Biochemist: The target is a BrnT family toxin from Hyphomicrobiales, and the binder is a 67-residue miniprotein.
Target sequence: MQHKYTWDEPKRVSNIEKHGIDFQDAVEVFSDPDALSFRSSAEHNEDRYLTIGRCNGRVITVVFTWRDEAIRLISARAARKEERQRYGP
Starting binder: SKEAEEEFLAKVKRMERILKEMAKKGSSPEEIRKVLREFKKKMLEFYGAFAIIAFADVDAIFLELVQ

Computed backbone of the complex, before any changes:
Amino acid sequence: MQHKYTWDEPKRVSNIEKHGIDFQDAVEVFSDPDALSFRSSAEHNEDRYLTIGRCNGRVITVVFTWRDEAIRLISARAARKEERQRYGP
Amino acid sequence: SKEAEEEFLAKVKRMERILKEMAKKGSSPEEIRKVLREFKKKMLEFYGAFAIIAFADVDAIFLELVQ
């Protein structure tokens, strides 16, 4: 089964400017079997998720939704200290 | 299909039970994570990216058990 990822193109560009991470690379976390995923606790009526995983040797955090049978990326950033500690070595 | 979605969810619930039983029997965090890693590999192979939305449930249980 093919993996399907989508995003808003202006958001991909701004994410590179702000965080130095391209969504095209960030999707690597979804193939990391050691990645850890969480539901966003802010709004339970919205299917938002966050995955902590490895991308290009770094541990990053990707925020996404499930929409139209695809993962829609919202943001990707370097993992915070607490998130790296949960991910492990 | 609805049947495939139900089977997917049943597999997720079964893994949750397995992780809890392993912790109850004293399995190490490393052994529990190994079982979870293999489950995720299989789910990604069979269901693709759809599987990732269910991983939040099993990961929450894993983190609770190994703290």
The poses and effects we discuss are all computed: each effect is read from a structure prediction model's score for the interface, and no experiment has confirmed any of them.

Biochemist: The starting design is the first reference. Round 1 is p.Leu44Ile + p.Phe50Met + p.Phe55Leu + p.Asp59Tyr. In the reference, the binder's Leu44 on helix 2 only grazes the target's Phe30. The other three sit on helix 3: Phe50 packs against the target's Trp66, Phe55 brushes Ser37, and Asp59 packs on Leu36 while its side chain hydrogen-bonds to the backbone of Ser37. If this variant were made, would it lose grip on the target?

Structural biologist: Yes, its predicted grip loosens by a large margin, and the reference stays. The model no longer places the binder with confidence, so there are no new contacts to read. One plausible factor is Asp59, where a small, charged, hydrogen-bonding side chain gives way to a bulky neutral one, but four edits arrive together and none can be singled out.

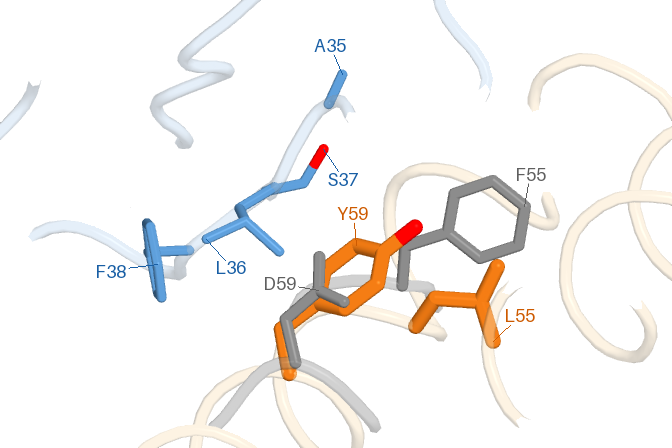
Close-up of p.Asp59Tyr and p.Phe55Leu near the target's Ala35, Leu36, Ser37 and Phe38, with the old side chains gray, the new ones orange and the target's residues blue. Only one of the repeated predictions is pictured each time, with dashes for its possible hydrogen bonds; the text goes by what most predictions agree on, which may be fewer bonds.

Biochemist: Round 2 is p.Glu45Ile + p.Phe55Ser + p.Ala56Asn + p.Asp59Ser. Glu45 has no steady contact with the target. Ala56 packs on the target's Ser37 and Phe38, and Phe55 and Asp59 are as before. Would this be a step backward for the binder?

Structural biologist: Yes, predicted binding worsens greatly, so the reference is unchanged. Again no trustworthy pose comes out. Asn56 puts a larger, polar group where a small nonpolar one met Phe38, and Ser59 gives up a negative charge. Either could contribute, though the round can't separate them.

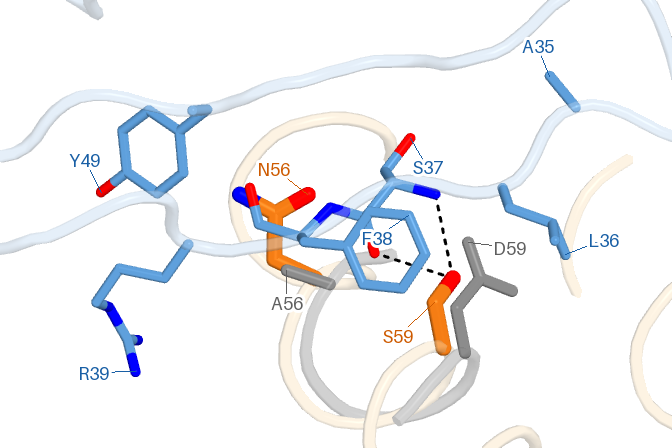
Close-up of p.Ala56Asn and p.Asp59Ser near the target's Ala35, Leu36, Ser37, Phe38, Arg39 and Tyr49.

Biochemist: Round 3 is a single edit, p.Leu63Ser, near the end of helix 3. Leu63 packs on the target's Phe38. Is it an upgrade over the reference for binding?

Structural biologist: No, it's a sideways move by prediction, and Leu63 stays in the reference. Ser63 still packs on Phe38. The likely reading is that this spot doesn't depend much on a large nonpolar side chain.

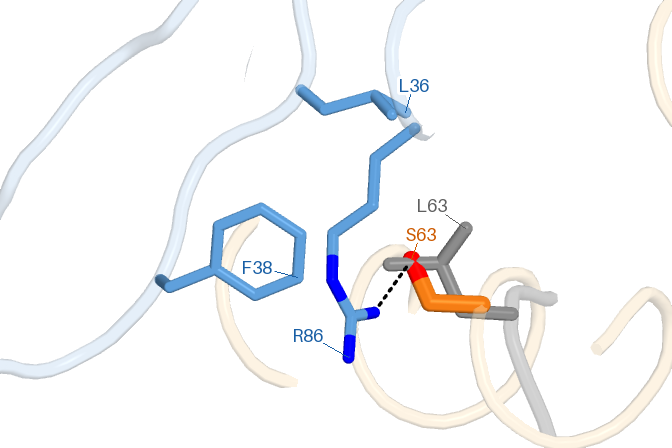
Close-up of p.Leu63Ser near the target's Leu36, Phe38 and Arg86.

Biochemist: Round 4 is also a single edit, p.Ile53Pro, in helix 3. Ile53 packs on two aromatic residues of the target, Tyr49 and Trp66. Proline usually disturbs a helix. Would this variant lose its grip?

Structural biologist: No, its grip is predicted to tighten, and plainly so. Pro53 enters the reference. It keeps both aromatic contacts, and the binder's Arg33 now also packs on the target's Leu36. Proline is still nonpolar, which suits the aromatic pair, but the contacts don't really explain why it does better than isoleucine.

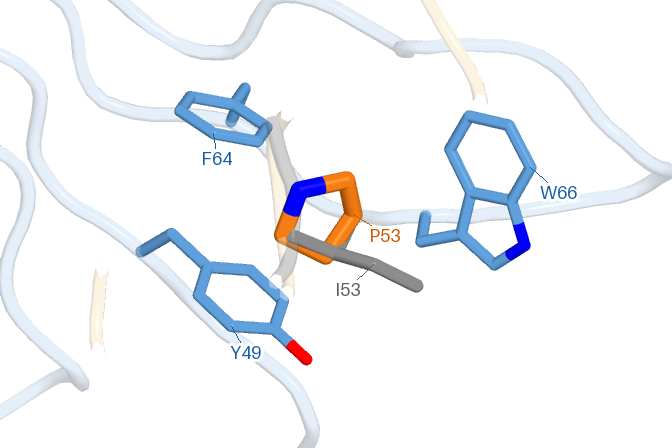
Close-up of p.Ile53Pro near the target's Tyr49, Phe64 and Trp66.

Biochemist: Round 5 is p.Glu6Lys + p.Leu44Lys + p.Ala49Pro + p.Phe50Met. Glu6, on helix 1, has no steady contact. In the new reference, Leu44 packs on the target's Ser31, Ala49 on Ile71 and Phe50 on Trp66. Would this be a step backward?

Structural biologist: No, the prediction is more like standing still, and none of the four is kept. Lys44 hydrogen-bonds through its side chain to the backbone of Phe30, Pro49 reaches Lys4 as well as Ile71, and Met50 stays on Trp66. Meanwhile the binder's Lys41 stops packing on Pro33. Small gains and losses may simply cancel.

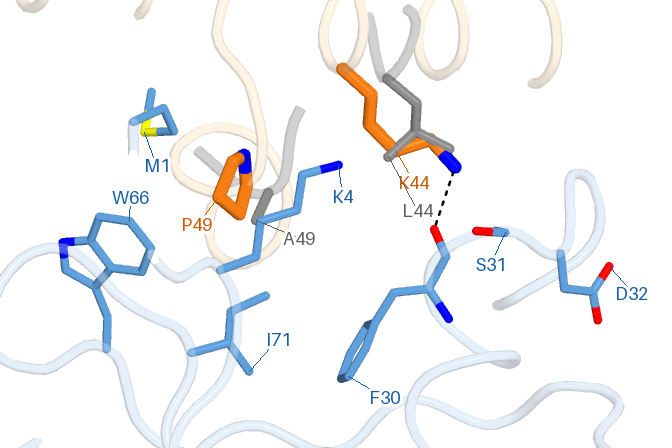
Close-up of p.Ala49Pro and p.Leu44Lys near the target's Met1, Lys4, Phe30, Ser31, Asp32, Trp66 and Ile71.

Biochemist: Round 6 is p.Arg33His + p.Arg37Tyr + p.Lys40Asn + p.Lys41Met, all on helix 2. Arg33 hydrogen-bonds to the backbone of the target's Asp34 and Tyr87 and packs on Leu36. Arg37 forms a salt bridge with Asp34 and packs on Pro33. Lys40 hydrogen-bonds to the backbone of Ala35, and both lysines pack on Pro33. Is this an upgrade?

Structural biologist: No, it's a large predicted downgrade, and the reference keeps all four basic residues. The model finds no pose it trusts. The probable reason is lost positive charge beside the target's Asp34, with the Arg37 salt bridge gone, though the round doesn't show which replacement hurts most.

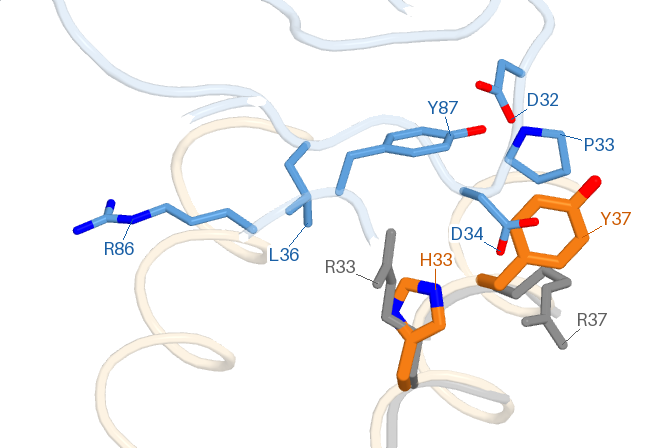
Close-up of p.Arg33His and p.Arg37Tyr, laid onto the earlier design's pose, near the target's Asp32, Pro33, Asp34, Leu36, Arg86 and Tyr87.

Biochemist: Round 7 is p.Arg37Glu + p.Ala49Trp + p.Phe62Met. Arg37 holds its salt bridge with the target's Asp34, Ala49 packs on Ile71, and Phe62, late in helix 3, packs on Leu36. Would this variant lose grip on the target?

Structural biologist: Yes, its grip is expected to loosen greatly, and the reference stands. No reliable pose remains. Glu37 would set a negative charge against Asp34, where the two should repel. That fits the result, but Trp49 and Met62 are untested on their own here.

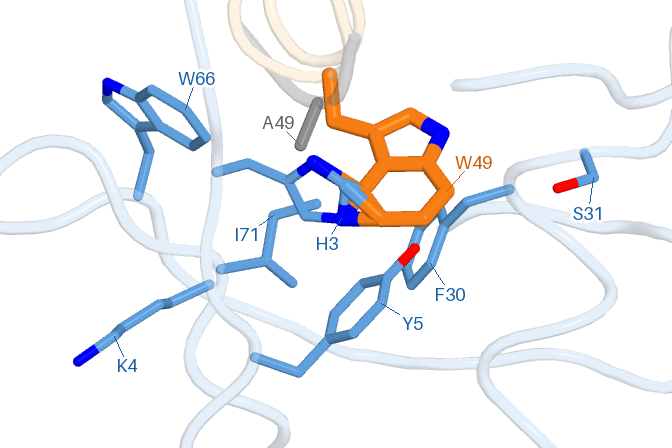
Close-up of p.Ala49Trp near the target's His3, Lys4, Tyr5, Phe30, Ser31, Trp66 and Ile71.

Biochemist: Round 8 is p.Ile52Asp + p.Ala56Val + p.Asp59Asn, all on helix 3. Ile52 packs on the target's Phe30, Phe64 and Ile71. Ala56 packs on Ser37, Phe38 and Tyr49, and Asp59 keeps its contacts with Leu36 and Ser37. Would this be a step backward?

Structural biologist: Yes, modelled binding worsens by a wide margin, with no edit carried forward and no dependable pose. Asp52 would bring a charge into a greasy cluster of two phenylalanines and an isoleucine, which is a likely contributor among the three.

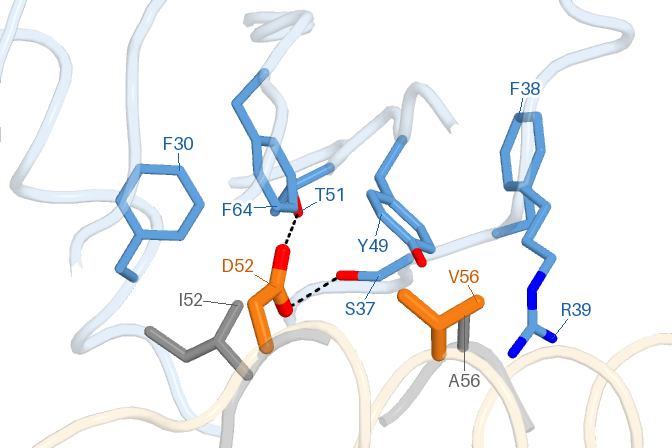
Close-up of p.Ala56Val and p.Ile52Asp near the target's Phe30, Ser37, Phe38, Arg39, Tyr49, Thr51 and Phe64.

Biochemist: Round 9 is p.Lys41Glu + p.Ala49Leu + p.Asp57Ala + p.Leu63Val. Lys41 packs on the target's Pro33, Ala49 on Ile71 and Leu63 on Phe38, while Asp57 forms a salt bridge with Arg39. Is this an upgrade?

Structural biologist: No, it's predicted to be a sideways move, so the reference is unchanged. Leu49 now packs on Tyr5, Trp66 and Ile71. Ala57 has no steady contact, so the Arg39 salt bridge is gone, and Ala56 stops packing on Ser37. Glu41 and Val63 keep their old partners. The larger nonpolar side chain at 49 may be offsetting the lost salt bridge.

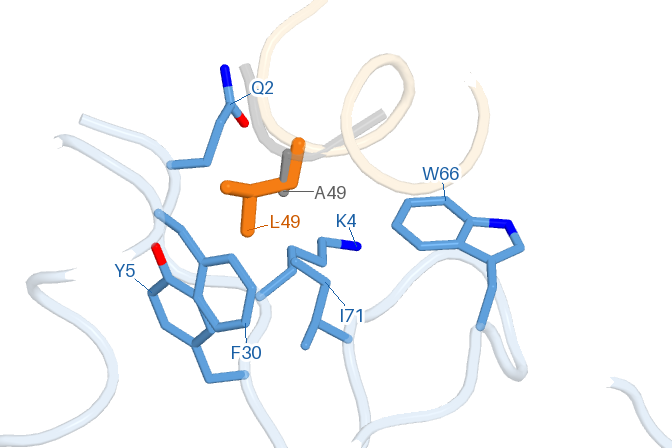
Close-up of p.Ala49Leu near the target's Gln2, Lys4, Tyr5, Phe30, Trp66 and Ile71.

Biochemist: Round 10 is p.Ala49Leu + p.Ala60Gln + p.Leu63Ser. In the reference, Ala49 packs on the target's Ile71 and Leu63 on Phe38, while Ala60 has no steady contact. Would this variant lose grip?

Structural biologist: No, its grip is predicted to tighten clearly, and all three edits join the reference. Leu49 packs on His3, Lys4, Tyr5, Trp66 and Ile71. Gln60 just grazes Ser37 and Phe38, and Ser63 remains on Phe38. Arg37 no longer packs on Asp34 but keeps the salt bridge. The broader nonpolar contact at 49 is the likeliest help, since p.Leu63Ser alone was neutral in an earlier reference, but Gln60 can't be ruled out.

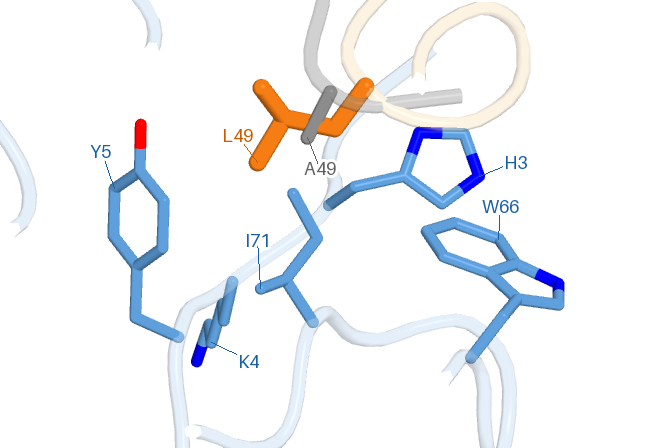
Close-up of p.Ala49Leu near the target's His3, Lys4, Tyr5, Trp66 and Ile71.

Biochemist: Round 11 is p.Arg37Met + p.Ile52Asp + p.Ala56Glu. Arg37 bridges to the target's Asp34 and packs on Pro33. Ile52 sits on Phe30, Phe64 and Ile71, and Ala56 on Ser37, Phe38 and Tyr49. Would this be a step backward?

Structural biologist: Yes, predicted binding falls sharply, and the reference stays put. There is no pose to trust. Two new negative charges would face mostly nonpolar target surface while a positive one beside Asp34 disappears, so the charge pattern looks wrong for this site, with the blame shared.

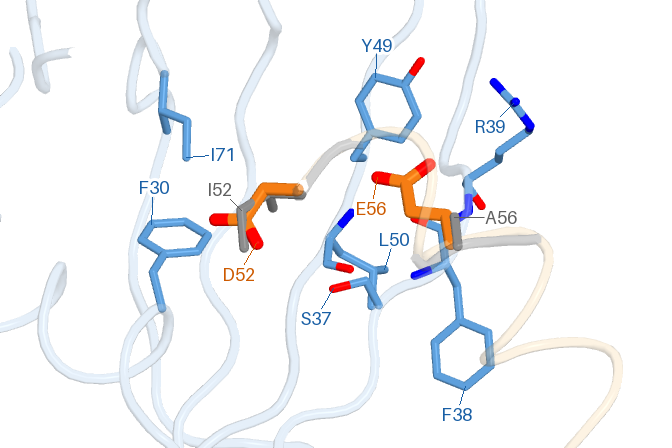
Close-up of p.Ala56Glu and p.Ile52Asp, laid onto the earlier design's pose, near the target's Phe30, Ser37, Phe38, Arg39, Tyr49, Leu50 and Ile71.

Biochemist: Round 12 is p.Leu49Ile + p.Ile52Met + p.Ser63Leu. Leu49 covers the target's His3, Lys4, Tyr5, Trp66 and Ile71, Ile52 packs on Phe30, Phe64 and Ile71, and Ser63 on Phe38. Is this an upgrade?

Structural biologist: No, it's a plain downgrade in the prediction, and none of it is kept. Ile49 loses His3, and Met52 loses Phe64. Leu63 holds Phe38, Arg37 packs on Asp34 again, and Phe50 picks up Glu69. The thinner nonpolar contact at 49 and 52 may outweigh those gains.

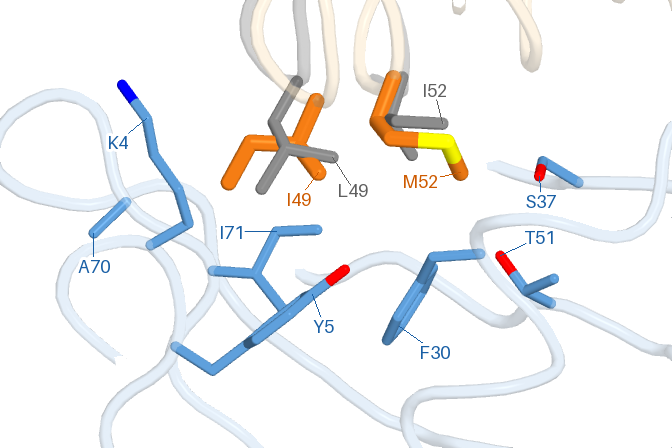
Close-up of p.Leu49Ile and p.Ile52Met near the target's Lys4, Tyr5, Phe30, Ser37, Thr51, Ala70 and Ile71.

Biochemist: Round 13 tests p.Phe50Met alone. Phe50 packs on the target's Trp66. Would this variant lose grip?

Structural biologist: No, its predicted grip stays about the same, and Phe50 remains in the reference. Met50 packs on Trp66 and touches His3 too. Both side chains are large and nonpolar, which probably explains why they are interchangeable here.

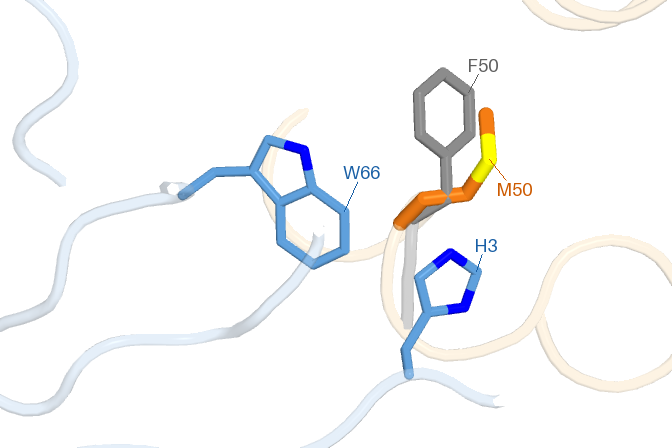
Close-up of p.Phe50Met near the target's His3 and Trp66.

Biochemist: Round 14 is p.Phe62Leu alone. Phe62 packs on the target's Leu36. Would it be a step backward?

Structural biologist: Yes, binding is predicted to worsen, plainly though not drastically, so Phe62 stays. Leu62 hardly reaches Leu36. With only one edit, the effect belongs to this position, and the smaller side chain's weaker contact is the natural explanation.

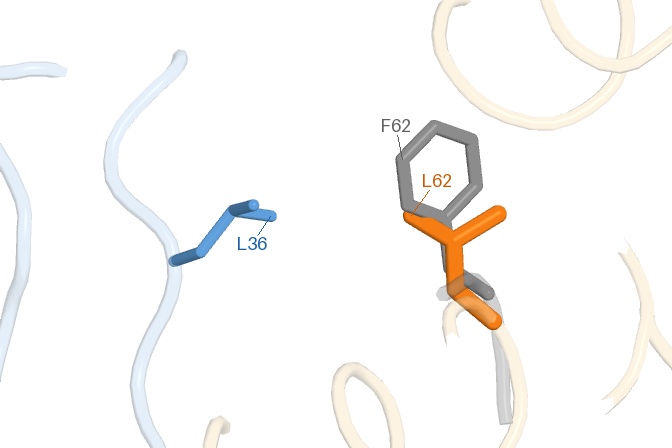
Close-up of p.Phe62Leu near the target's Leu36.

Biochemist: Round 15 is p.Lys40Leu + p.Ile52Tyr + p.Ser63Met. Lys40 hydrogen-bonds to the backbone of the target's Ala35, Ile52 packs on Phe30, Phe64 and Ile71, and Ser63 on Phe38. Is this an upgrade?

Structural biologist: No, it's a steep predicted downgrade, and the reference holds. The pose is again unreliable. Leu40 can't make the lysine's hydrogen bond, and Tyr52 is bulkier and more polar than isoleucine. Either may matter.

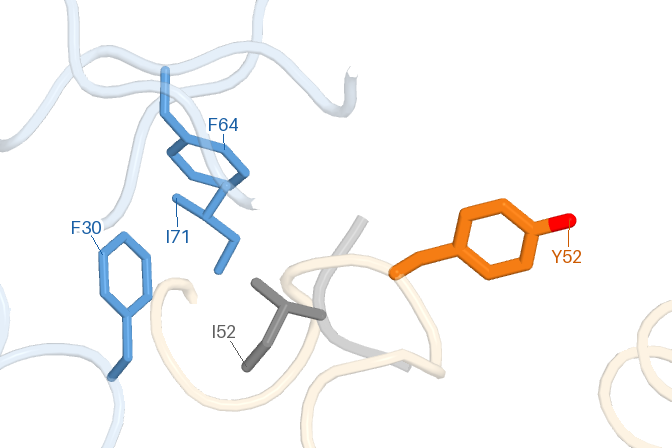
Close-up of p.Ile52Tyr, laid onto the earlier design's pose, near the target's Phe30, Phe64 and Ile71.

Biochemist: Round 16 is p.Arg33Gly + p.Pro53Arg + p.Phe55Ala + p.Asp57Phe. Arg33 hydrogen-bonds to the backbone of the target's Asp34 and Tyr87 and packs on Leu36. Pro53 packs on Tyr49 and Trp66, Phe55 brushes Ser37, and Asp57 bridges to Arg39. Would this variant lose grip?

Structural biologist: Yes, a large loss of grip is predicted, and all four old residues stay. No confident placement survives. Gly33 has no side chain to replace arginine's hydrogen bonds, and Phe57 can't pair with Arg39's charge, but the four effects are tangled together.

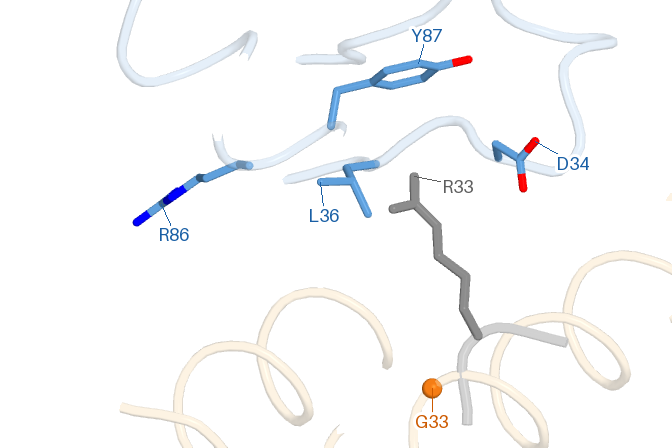
Close-up of p.Arg33Gly near the target's Asp34, Leu36, Arg86 and Tyr87.

Biochemist: Round 17 is p.Val35Ser + p.Lys41Ala + p.Phe50Met + p.Ser63Val. Val35 and Lys41, on helix 2, have no steady contact in this reference. Phe50 packs on the target's Trp66 and Ser63 on Phe38. Would this be a step backward?

Structural biologist: No, a step forward by prediction, and a clear one. All four edits are carried into the reference. Yet Ser35 and Ala41 still touch nothing steadily, Met50 stays on Trp66 and Val63 on Phe38. The contacts don't explain the gain, and p.Phe50Met alone was neutral.

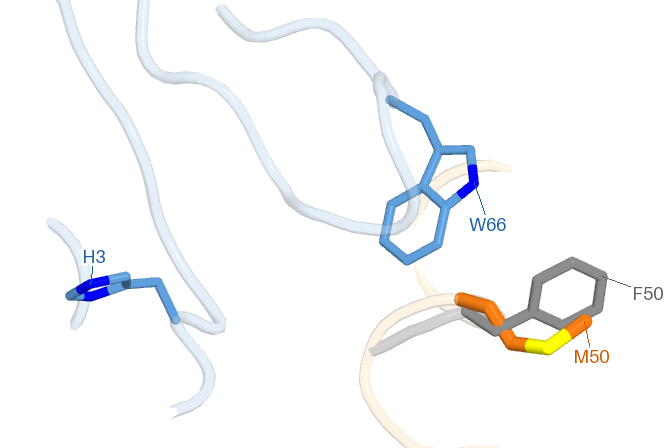
Close-up of p.Phe50Met near the target's His3 and Trp66.

Biochemist: Which design is best overall?

Structural biologist: This one, predicted to be far better than the start. It carries p.Val35Ser + p.Lys41Ala + p.Ala49Leu + p.Phe50Met + p.Ile53Pro + p.Ala60Gln + p.Leu63Val.
Best design: SKEAEEEFLAKVKRMERILKEMAKKGSSPEEIRKSLREFKAKMLEFYGLMAIPAFADVDQIFVELVQ

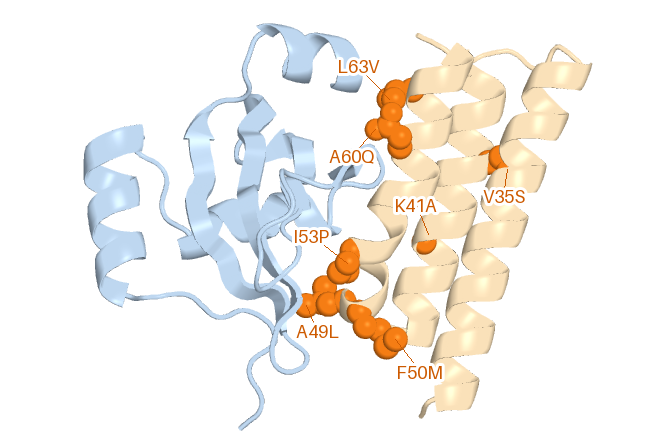
The whole final complex, with the target pale blue, the binder pale orange and the side chains that differ from the start shown as orange spheres.

Biochemist: So what does this target want from a binder?

Structural biologist: The predictions favor two faces. On helix 2, they favor long basic side chains: Arg37 for the salt bridge with the target's Asp34, and Arg33 and Lys40 for hydrogen bonds to the backbone around it. Every round that replaces one of them fares far worse, though always alongside other edits. Position 41 is freer.

On helix 3, they favor a nonpolar stripe. Leucine at 49 reaches the target's Tyr5, Trp66 and Ile71, either phenylalanine or methionine serves at 50, and proline at 53 helps on its own. Isoleucine looks best at 52, since aspartate, methionine and tyrosine all appear in losing rounds. Phenylalanine at 62 has the clearest support, because leucine alone weakens the prediction there. Position 63 tolerates serine or valine.

Biochemist: And what should be avoided?

Structural biologist: Acidic residues at 37 or 52, and anything larger than alanine at 56, as far as grouped edits can tell. Asp59 is also best left alone: tyrosine, serine and asparagine all coincide with large losses. Asp57 is less certain, because alanine there came out even when paired with Leu49. Phe55 is a puzzle, as it barely meets the target yet each round that changes it does badly, always in company. Single edits at 37, 52, 55, 56 and 59 would teach the most next.